# Antibody mutations on an acidic face of Rap1a

The surface this antibody Fv covers is mostly helical, with aspartates set among hydrophobic side chains and loops along its edges. It belongs to a Rap1a immunity protein domain-containing protein from Pseudomonas.

Target sequence: MKPKILLAFVLVACCWGESAMAKGSQLLQQCQETLLIFDGGTSKHPADAARCLGTINGTVDGLDIANSFYSDQVKKDLPPVICWPDEAVTKDQSVRIIVKYLREHPEKLHMGNSLLITLALVSAFPCGKG

Starting antibody: VH: QVQLQESGPGLVKPSETLSLTCTVSGFAVGSRWHHWVRQAPGKGLEWLGVIILSRTTFYNTPFTSRLTISVDTSKNQFSLKLSSVTAADTAVYYCARAKGRIIDHWGQGTLVTVSS VL: EIVLTQSPDFQSVTPKEKVTITCRASQSIDDYLHWYQQKPDQSPKLLIKHASILQSGIPSRFSGSGSGTDFTLTINSLEAEDAATYYCQQYLFFQWTFGQGTKLEIK

Predicted complex (target, then binder):
Amino acid sequence: MKPKILLAFVLVACCWGESAMAKGSQLLQQCQETLLIFDGGTSKHPADAARCLGTINGTVDGLDIANSFYSDQVKKDLPPVICWPDEAVTKDQSVRIIVKYLREHPEKLHMGNSLLITLALVSAFPCGKG
Amino acid sequence: QVQLQESGPGLVKPSETLSLTCTVSGFAVGSRWHHWVRQAPGKGLEWLGVIILSRTTFYNTPFTSRLTISVDTSKNQFSLKLSSVTAADTAVYYCARAKGRIIDHWGQGTLVTVSS
Amino acid sequence: EIVLTQSPDFQSVTPKEKVTITCRASQSIDDYLHWYQQKPDQSPKLLIKHASILQSGIPSRFSGSGSGTDFTLTINSLEAEDAATYYCQQYLFFQWTFGQGTKLEIK
Repeated sequence: MKPKILLAFVLVACCWGESAMAKGSQLLQQCQETLLIFDGGTSKHPADAARCLGTINGTVDGLDIANSFYSDQVKKDLPPVICWPDEAVTKDQSVRIIVKYLREHPEKLHMGNSLLITLALVSAFPCGKG
Repeated sequence: QVQLQESGPGLVKPSETLSLTCTVSGFAVGSRWHHWVRQAPGKGLEWLGVIILSRTTFYNTPFTSRLTISVDTSKNQFSLKLSSVTAADTAVYYCARAKGRIIDHWGQGTLVTVSS
Repeated sequence: EIVLTQSPDFQSVTPKEKVTITCRASQSIDDYLHWYQQKPDQSPKLLIKHASILQSGIPSRFSGSGSGTDFTLTINSLEAEDAATYYCQQYLFFQWTFGQGTKLEIK
């Protein structure tokens, strides 16, 4: 391995232990960029805006797909983790729900992104009776 | 009473885009996975693709470059666009709903003929 | 791609007989297989899910079995209304495939 290639991997590896899982503070910053775009402005950090959407979509897809696989393993039509309402929930609305949750919970901003997205959406759309 | 109904032109010219809409009732279109499946006359069923809750799509490999599936939650509809059609795309097109990976409801199907 | 090969392609059957249709997968799909019935000029209808679980509202004369690569749909006492084409369908990953179909006709 040449030193230049190893240096690039070393930079990732050196930060990996503490930043391998993106934190809620980073998610909040990234999703604020997304909201700038949704509100008709421009973002100087469009990669962060894309990361917000990608992280949210990846989490929601992961929960949806995992429910499908687990339902098959147990041979039951298991209830979803998030109980989406009959009315449509747009990506714009989802980002606003998550940003609101993060702003209201500064004590949780050290936690992982997927956990916080899940908590935010479950809080907004709970499966009370199943 | 879950219902799905396909709609769209029954005749499409070669090289044009086939466009179909599925109107659903008895549930919110965004709350379930949705499939498109087709059946050429006298032939078997062919899966085209699926759209899941986040709007992520998975397409049957041969159709990846030509197929678009989308959802319009304001109209409680989802749709199919298949570009650059040929006579080989003549088929009955079914929309369907799934709970996870299990298709549990089908539309009535609509015949689309690709002809000059 | 996972290919499903059904056997037979066509079978002419007598009422009250036991009918067996097979589906063979080109690779293991565990029990991630459904069976559908399609009567002439109708949409497909789910019969069996997860290889062996009877869908609600389907008569108990239908049953499914198998795991891995070899699967069977059984009609234990054929009725005239069972004349239809039967499809197996695998759902292991996000590339769903159907078998070519097995057509049952009444003698």

All structures and mutation effects here come from computation, not from experiment. Numbering runs sequentially along each chain. Antibody residues are marked heavy or light, and all others belong to the target.

## Heavy glycine 30 to asparagine

Problem: Heavy Gly30, in CDR-H1, has no lasting target contact. Does asparagine help?

Solution: Predicted affinity is about the same, so the start remains the working design. The asparagine meets Ala88 and hydrogen-bonds to the Val89 backbone, without evident benefit.

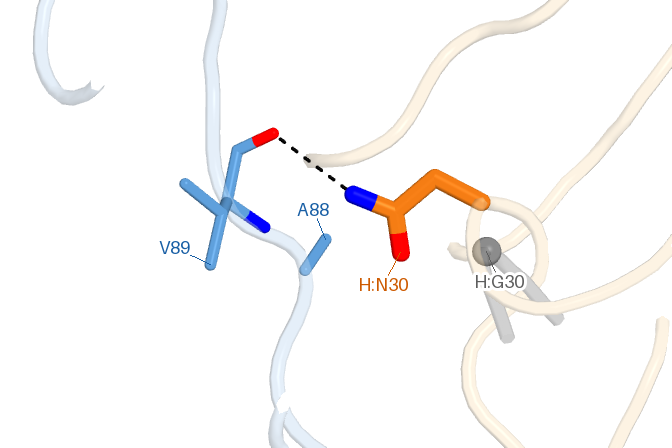
Heavy glycine 30 to asparagine near Ala88 and Val89, with the old residue gray, the new orange and the target blue. Here and below, any dashes link polar atoms that lie close in one sampled model; the text goes by what most predictions agree on, which may be fewer bonds.

## Heavy serine 54 to glutamate, light isoleucine 53 to threonine

Problem: Heavy Ser54 in CDR-H2 hydrogen-bonds to Asp61, and light Ile53 in CDR-L2 touches Lys75. What do glutamate and threonine offer?

Solution: Predicted affinity hardly moves, and neither is kept. The pose shifts and the glutamate pairs with Lys91, perhaps offsetting the loss of both old contacts.

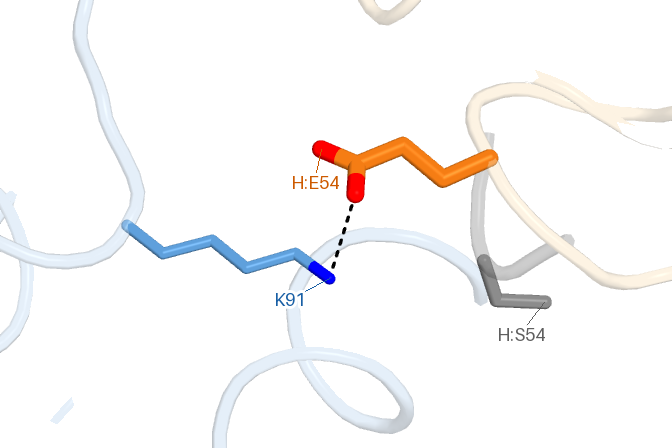
Heavy serine 54 to glutamate beside Lys91, with the old binder overlaid on the new pose.

## Heavy glycine 100 to aspartate

Problem: Heavy Gly100 in CDR-H3 only grazes Ser68. How does aspartate fare?

Solution: This candidate is a poorer predicted binder and is dropped. It has no reliable pose, but crowding or repulsion from the acidic surface could be responsible.

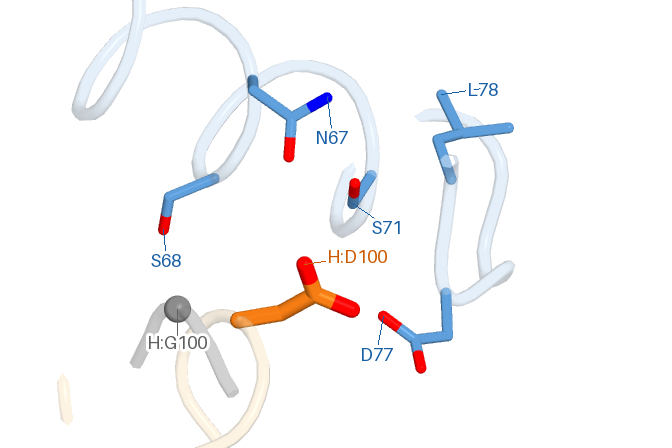
Heavy glycine 100 to aspartate, overlaid on the earlier pose near Ser68 and Asp77.

## Heavy serine 54 to alanine, heavy glycine 100 to glutamate

Problem: Heavy Ser54 bonds to Asp61, while heavy Gly100 brushes Ser68. What happens with alanine and glutamate?

Solution: Predicted affinity is lower, and the working design stands. The pose is again uncertain. An acid at heavy 100 is the common suspect, though the alanine may contribute.

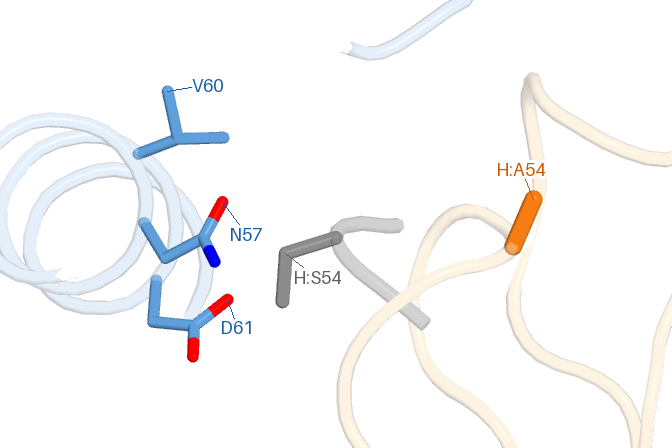
Heavy serine 54 to alanine, overlaid on the earlier pose near Asn57, Val60 and Asp61.

## Heavy serine 54 and heavy arginine 101 to phenylalanine

Problem: Heavy Ser54 bonds to Asp61, and heavy Arg101 in CDR-H3 touches Phe69 and salt-bridges Asp72. What if both become phenylalanine?

Solution: The result is a better predicted binder and becomes the working design. Heavy Phe54 meets Asn57, while heavy Phe101 lies against Ser68, Phe69 and Asp72. Added packing seems to outweigh the lost polar bonds, though neither ring can be credited alone.

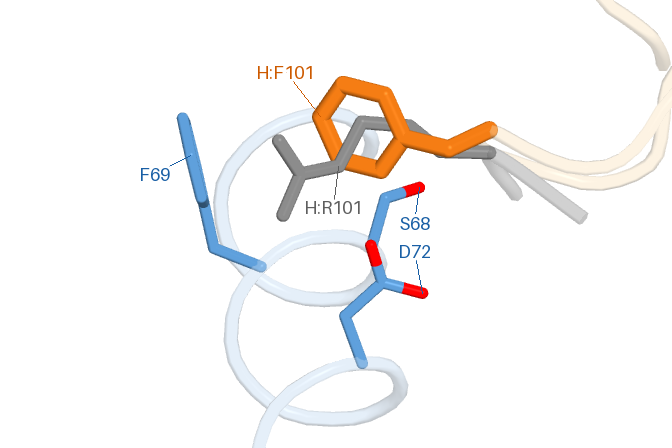
Heavy arginine 101 to phenylalanine beside Ser68, Phe69 and Asp72.

## Heavy isoleucine 52 to leucine

Problem: Heavy Ile52 in CDR-H2 rests against Asp61 and Ile65. Does its isomer leucine behave differently?

Solution: Predicted affinity is higher, and leucine is kept. It touches the same residues, but the backbones of heavy Leu53 and heavy Phe54 now hydrogen-bond to Asp61. Moving the side chain's branch outward may let the loop settle around that carboxylate.

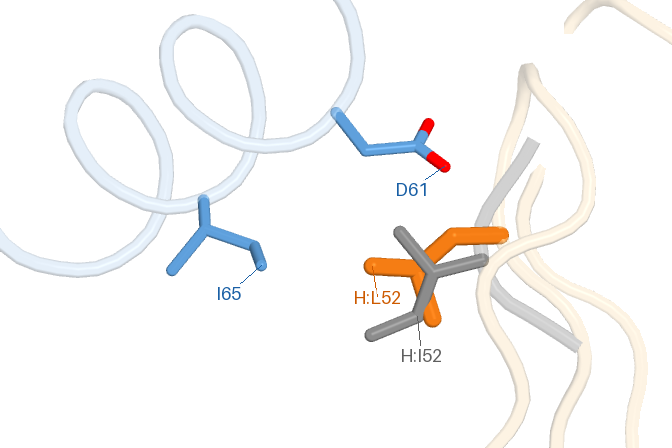
Heavy isoleucine 52 to leucine beside Asp61 and Ile65.

## Light tyrosine 32 to lysine

Problem: Light Tyr32 in CDR-L1 leans on Asp72. What does lysine do there?

Solution: It gives a better predicted binder and is carried forward. The lysine forms a salt bridge with Asp72, plausibly supplying the charge partner lost with heavy Arg101.

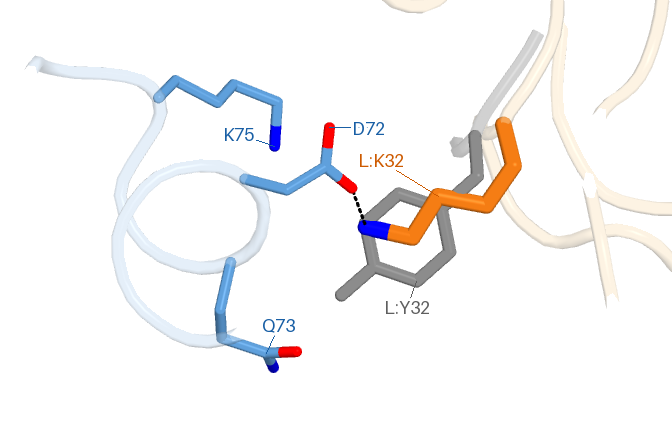
Light tyrosine 32 to lysine near Asp72, Gln73 and Lys75.

## Heavy phenylalanine 54 to serine

Problem: Heavy Phe54 now contacts Ile56, Asn57, Val60, Trp84 and Ser94. How does serine compare?

Solution: Predicted affinity is lower, so phenylalanine stays. Serine hydrogen-bonds to Asp61 but reaches only Asn57 within that patch, suggesting that filling the patch matters more.

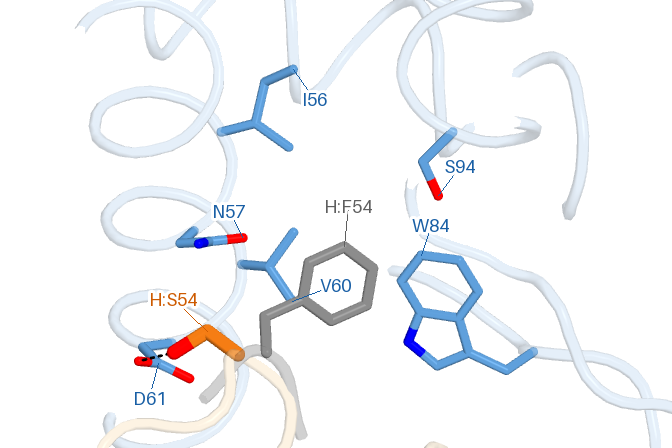
Heavy phenylalanine 54 to serine among Asn57, Val60, Asp61 and Trp84.

## Heavy alanine 28 to tyrosine, heavy arginine 55 to glycine

Problem: Heavy Ala28 in CDR-H1 touches Ala88, and heavy Arg55 in CDR-H2 lies against Lys91. What follows from tyrosine and glycine?

Solution: Predicted affinity is higher, and both join the working design. The tyrosine still touches Ala88, while the glycine backbone bonds to Asp61. Removing a positive charge beside Lys91 probably helps, but neither mutation is tested alone.

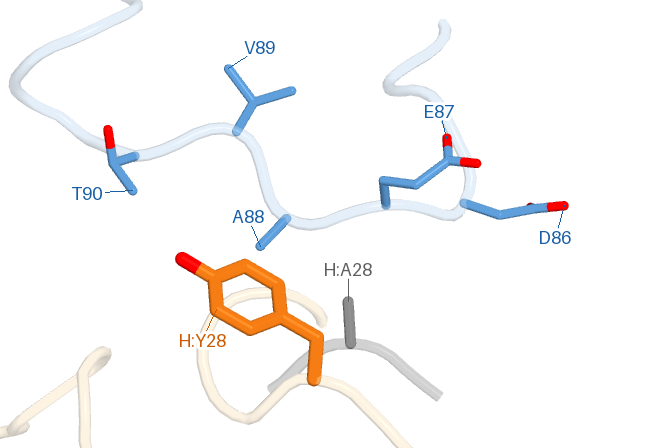
Heavy alanine 28 to tyrosine near Asp86, Ala88 and Val89.

## Heavy tryptophan 33 to leucine, heavy phenylalanine 54 to isoleucine

Problem: Heavy Trp33 in CDR-H1 hydrogen-bonds to Asp64 and covers Ile65 and Ser68. Heavy Phe54 fills the Val60 and Trp84 patch. How do leucine and isoleucine compare?

Solution: This is a far poorer predicted binder and is discarded. No dependable pose emerges, so contacts cannot explain it, though smaller side chains may leave both sites underfilled.

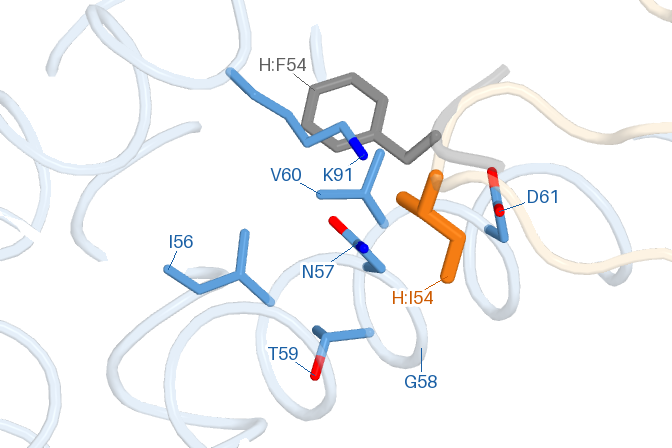
Heavy phenylalanine 54 to isoleucine, overlaid on the earlier pose near Asn57, Val60 and Asp61.

## Heavy lysine 99 to leucine, light tyrosine 91 to arginine

Problem: Heavy Lys99 in CDR-H3 pairs with Asp77, and light Tyr91 in CDR-L3 hydrogen-bonds to Asp72. Do leucine and arginine suit these sites?

Solution: Predicted affinity is lower, and neither is kept. Leucine touches Asp77 without balancing its charge. Arginine pairs with Asp72, but light Lys32 loses its bridge, so the two cations may compete.

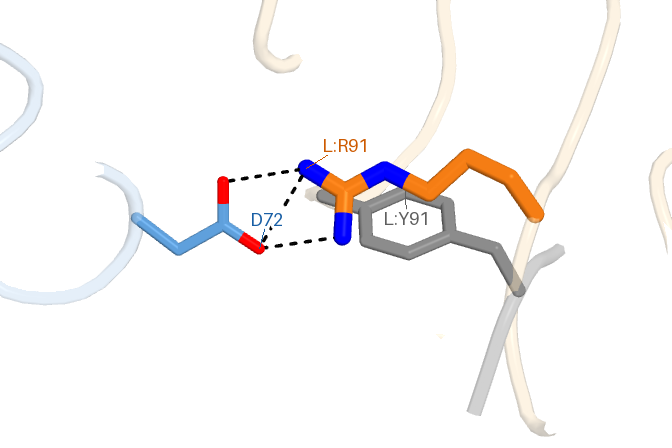
Light tyrosine 91 to arginine beside Asp72.

## Heavy tryptophan 33 and heavy phenylalanine 101 to serine

Problem: Together these rings contact Asp64, Ile65, Ser68, Phe69 and Asp72. What if both become serine?

Solution: Predicted affinity is far lower, so the rings stay. Heavy Ser33 has no stable contact. Heavy Ser101 hydrogen-bonds to Asp72, which loses its bonds to light Lys32 and light Tyr91. Lost packing along the helix is a likely cause.

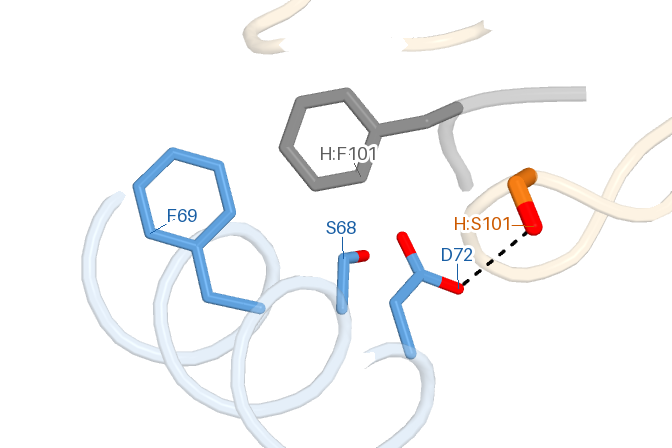
Heavy phenylalanine 101 to serine beside Ser68, Phe69 and Asp72.

## Heavy leucine 53 to glycine, heavy aspartate 104 to isoleucine

Problem: Heavy Leu53 touches Asp64 and bonds to Asp61 through its backbone. Heavy Asp104 in CDR-H3 has no consistent target contact. Do glycine and isoleucine change anything?

Solution: Predicted affinity is similar, leaving the working design unchanged. Glycine merely skims Asp61, but new contacts from heavy Tyr28 to Trp84 and Asp86 may compensate.

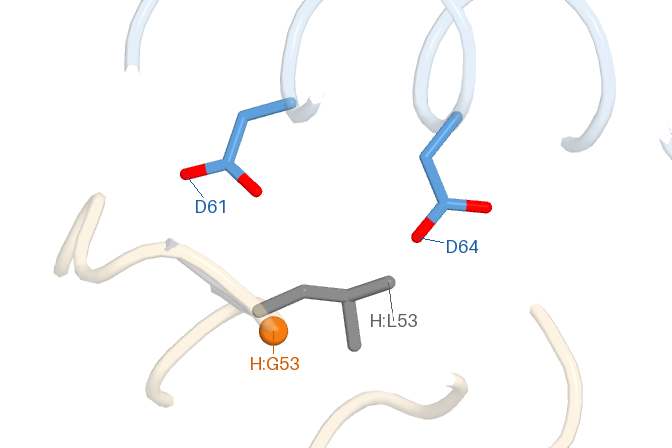
Heavy leucine 53 to glycine near Asp61 and Asp64.

## Heavy leucine 52 to isoleucine, light phenylalanine 94 to asparagine

Problem: Heavy Leu52 touches Asp61 and Ile65, while light Phe94 in CDR-L3 covers Ile65 and Phe69. How do isoleucine and asparagine fare?

Solution: They make a poorer predicted binder and are set aside. Asparagine scarcely reaches Phe69, and heavy Leu53 loses its backbone bond to Asp61. Both mutations may contribute.

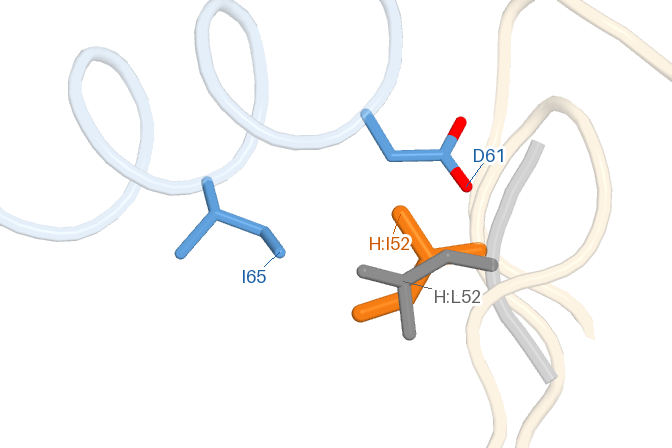
Heavy leucine 52 to isoleucine beside Asp61 and Ile65.

## Heavy tyrosine 28 to serine, heavy phenylalanine 54 to arginine

Problem: Heavy Tyr28 touches Ala88, and heavy Phe54 occupies the Val60 and Trp84 patch. What about serine and arginine?

Solution: The candidate is a comparable predicted binder and is not adopted. Serine still touches Ala88. Arginine reaches Asn57, Val60 and Trp84, so its long side chain may stand in for the ring.

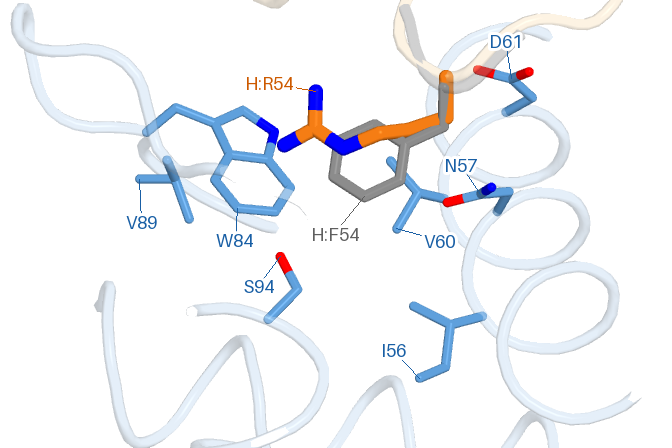
Heavy phenylalanine 54 to arginine among Asn57, Val60 and Trp84.

## Heavy phenylalanine 54 to threonine

Problem: Heavy Phe54 spans Ile56, Asn57, Val60, Trp84 and Ser94. Does threonine suit this site?

Solution: Predicted affinity is lower, and phenylalanine remains. Threonine touches Asn57 and Val60 and bonds to Asp61, but misses Trp84, while heavy Leu53 and heavy Gly55 lose their backbone bonds to Asp61. Like serine, it appears too short.

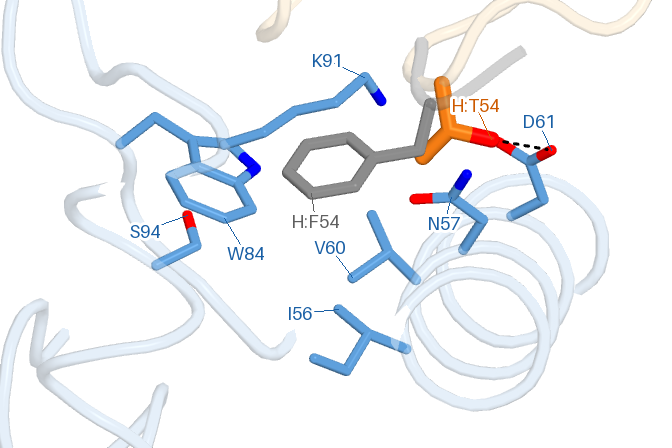
Heavy phenylalanine 54 to threonine among Asn57, Val60, Asp61 and Trp84.

## What this target wants

The best design is a far better predicted binder than the start. It carries heavy-chain Tyr28, Leu52, Phe54, Gly55 and Phe101, plus light Lys32.

Final antibody: VH: QVQLQESGPGLVKPSETLSLTCTVSGFYVGSRWHHWVRQAPGKGLEWLGVILLFGTTFYNTPFTSRLTISVDTSKNQFSLKLSSVTAADTAVYYCARAKGFIIDHWGQGTLVTVSS VL: EIVLTQSPDFQSVTPKEKVTITCRASQSIDDKLHWYQQKPDQSPKLLIKHASILQSGIPSRFSGSGSGTDFTLTINSLEAEDAATYYCQQYLFFQWTFGQGTKLEIK

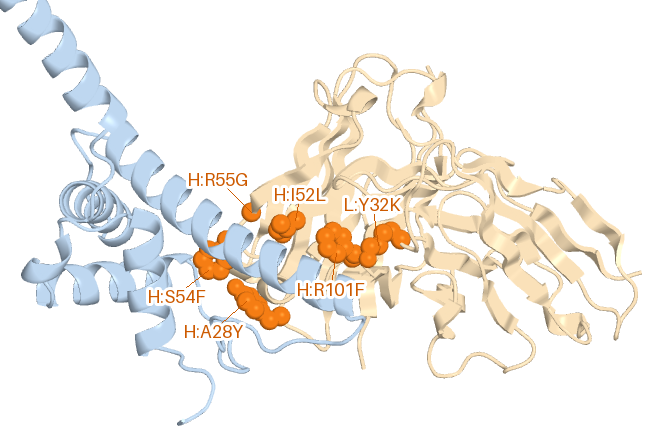
The final complex, with the target pale blue, the binder pale orange and the mutated side chains as orange spheres.

The predictions favor broad packing over the helical face: aromatic rings at heavy 33, heavy 101 and light 94 cover Ile65, Ser68 and Phe69, although each is changed only alongside another mutation. Heavy 54 does best with a side chain long enough to reach Trp84, either phenylalanine or possibly arginine.

They also favor a partner for each aspartate. Asp61 takes hydrogen bonds from the CDR-H2 backbone, apparently helped by heavy Leu52 and perhaps heavy Gly55. Asp64 pairs with heavy Trp33, Asp72 with light Lys32 and light Tyr91, and Asp77 with heavy Lys99.

The predictions argue against acids at heavy 100, short side chains at heavy 54 and shrinking the central rings. More tentatively, they discourage a positive charge at heavy 55, beside Lys91, and a second cation competing for Asp72.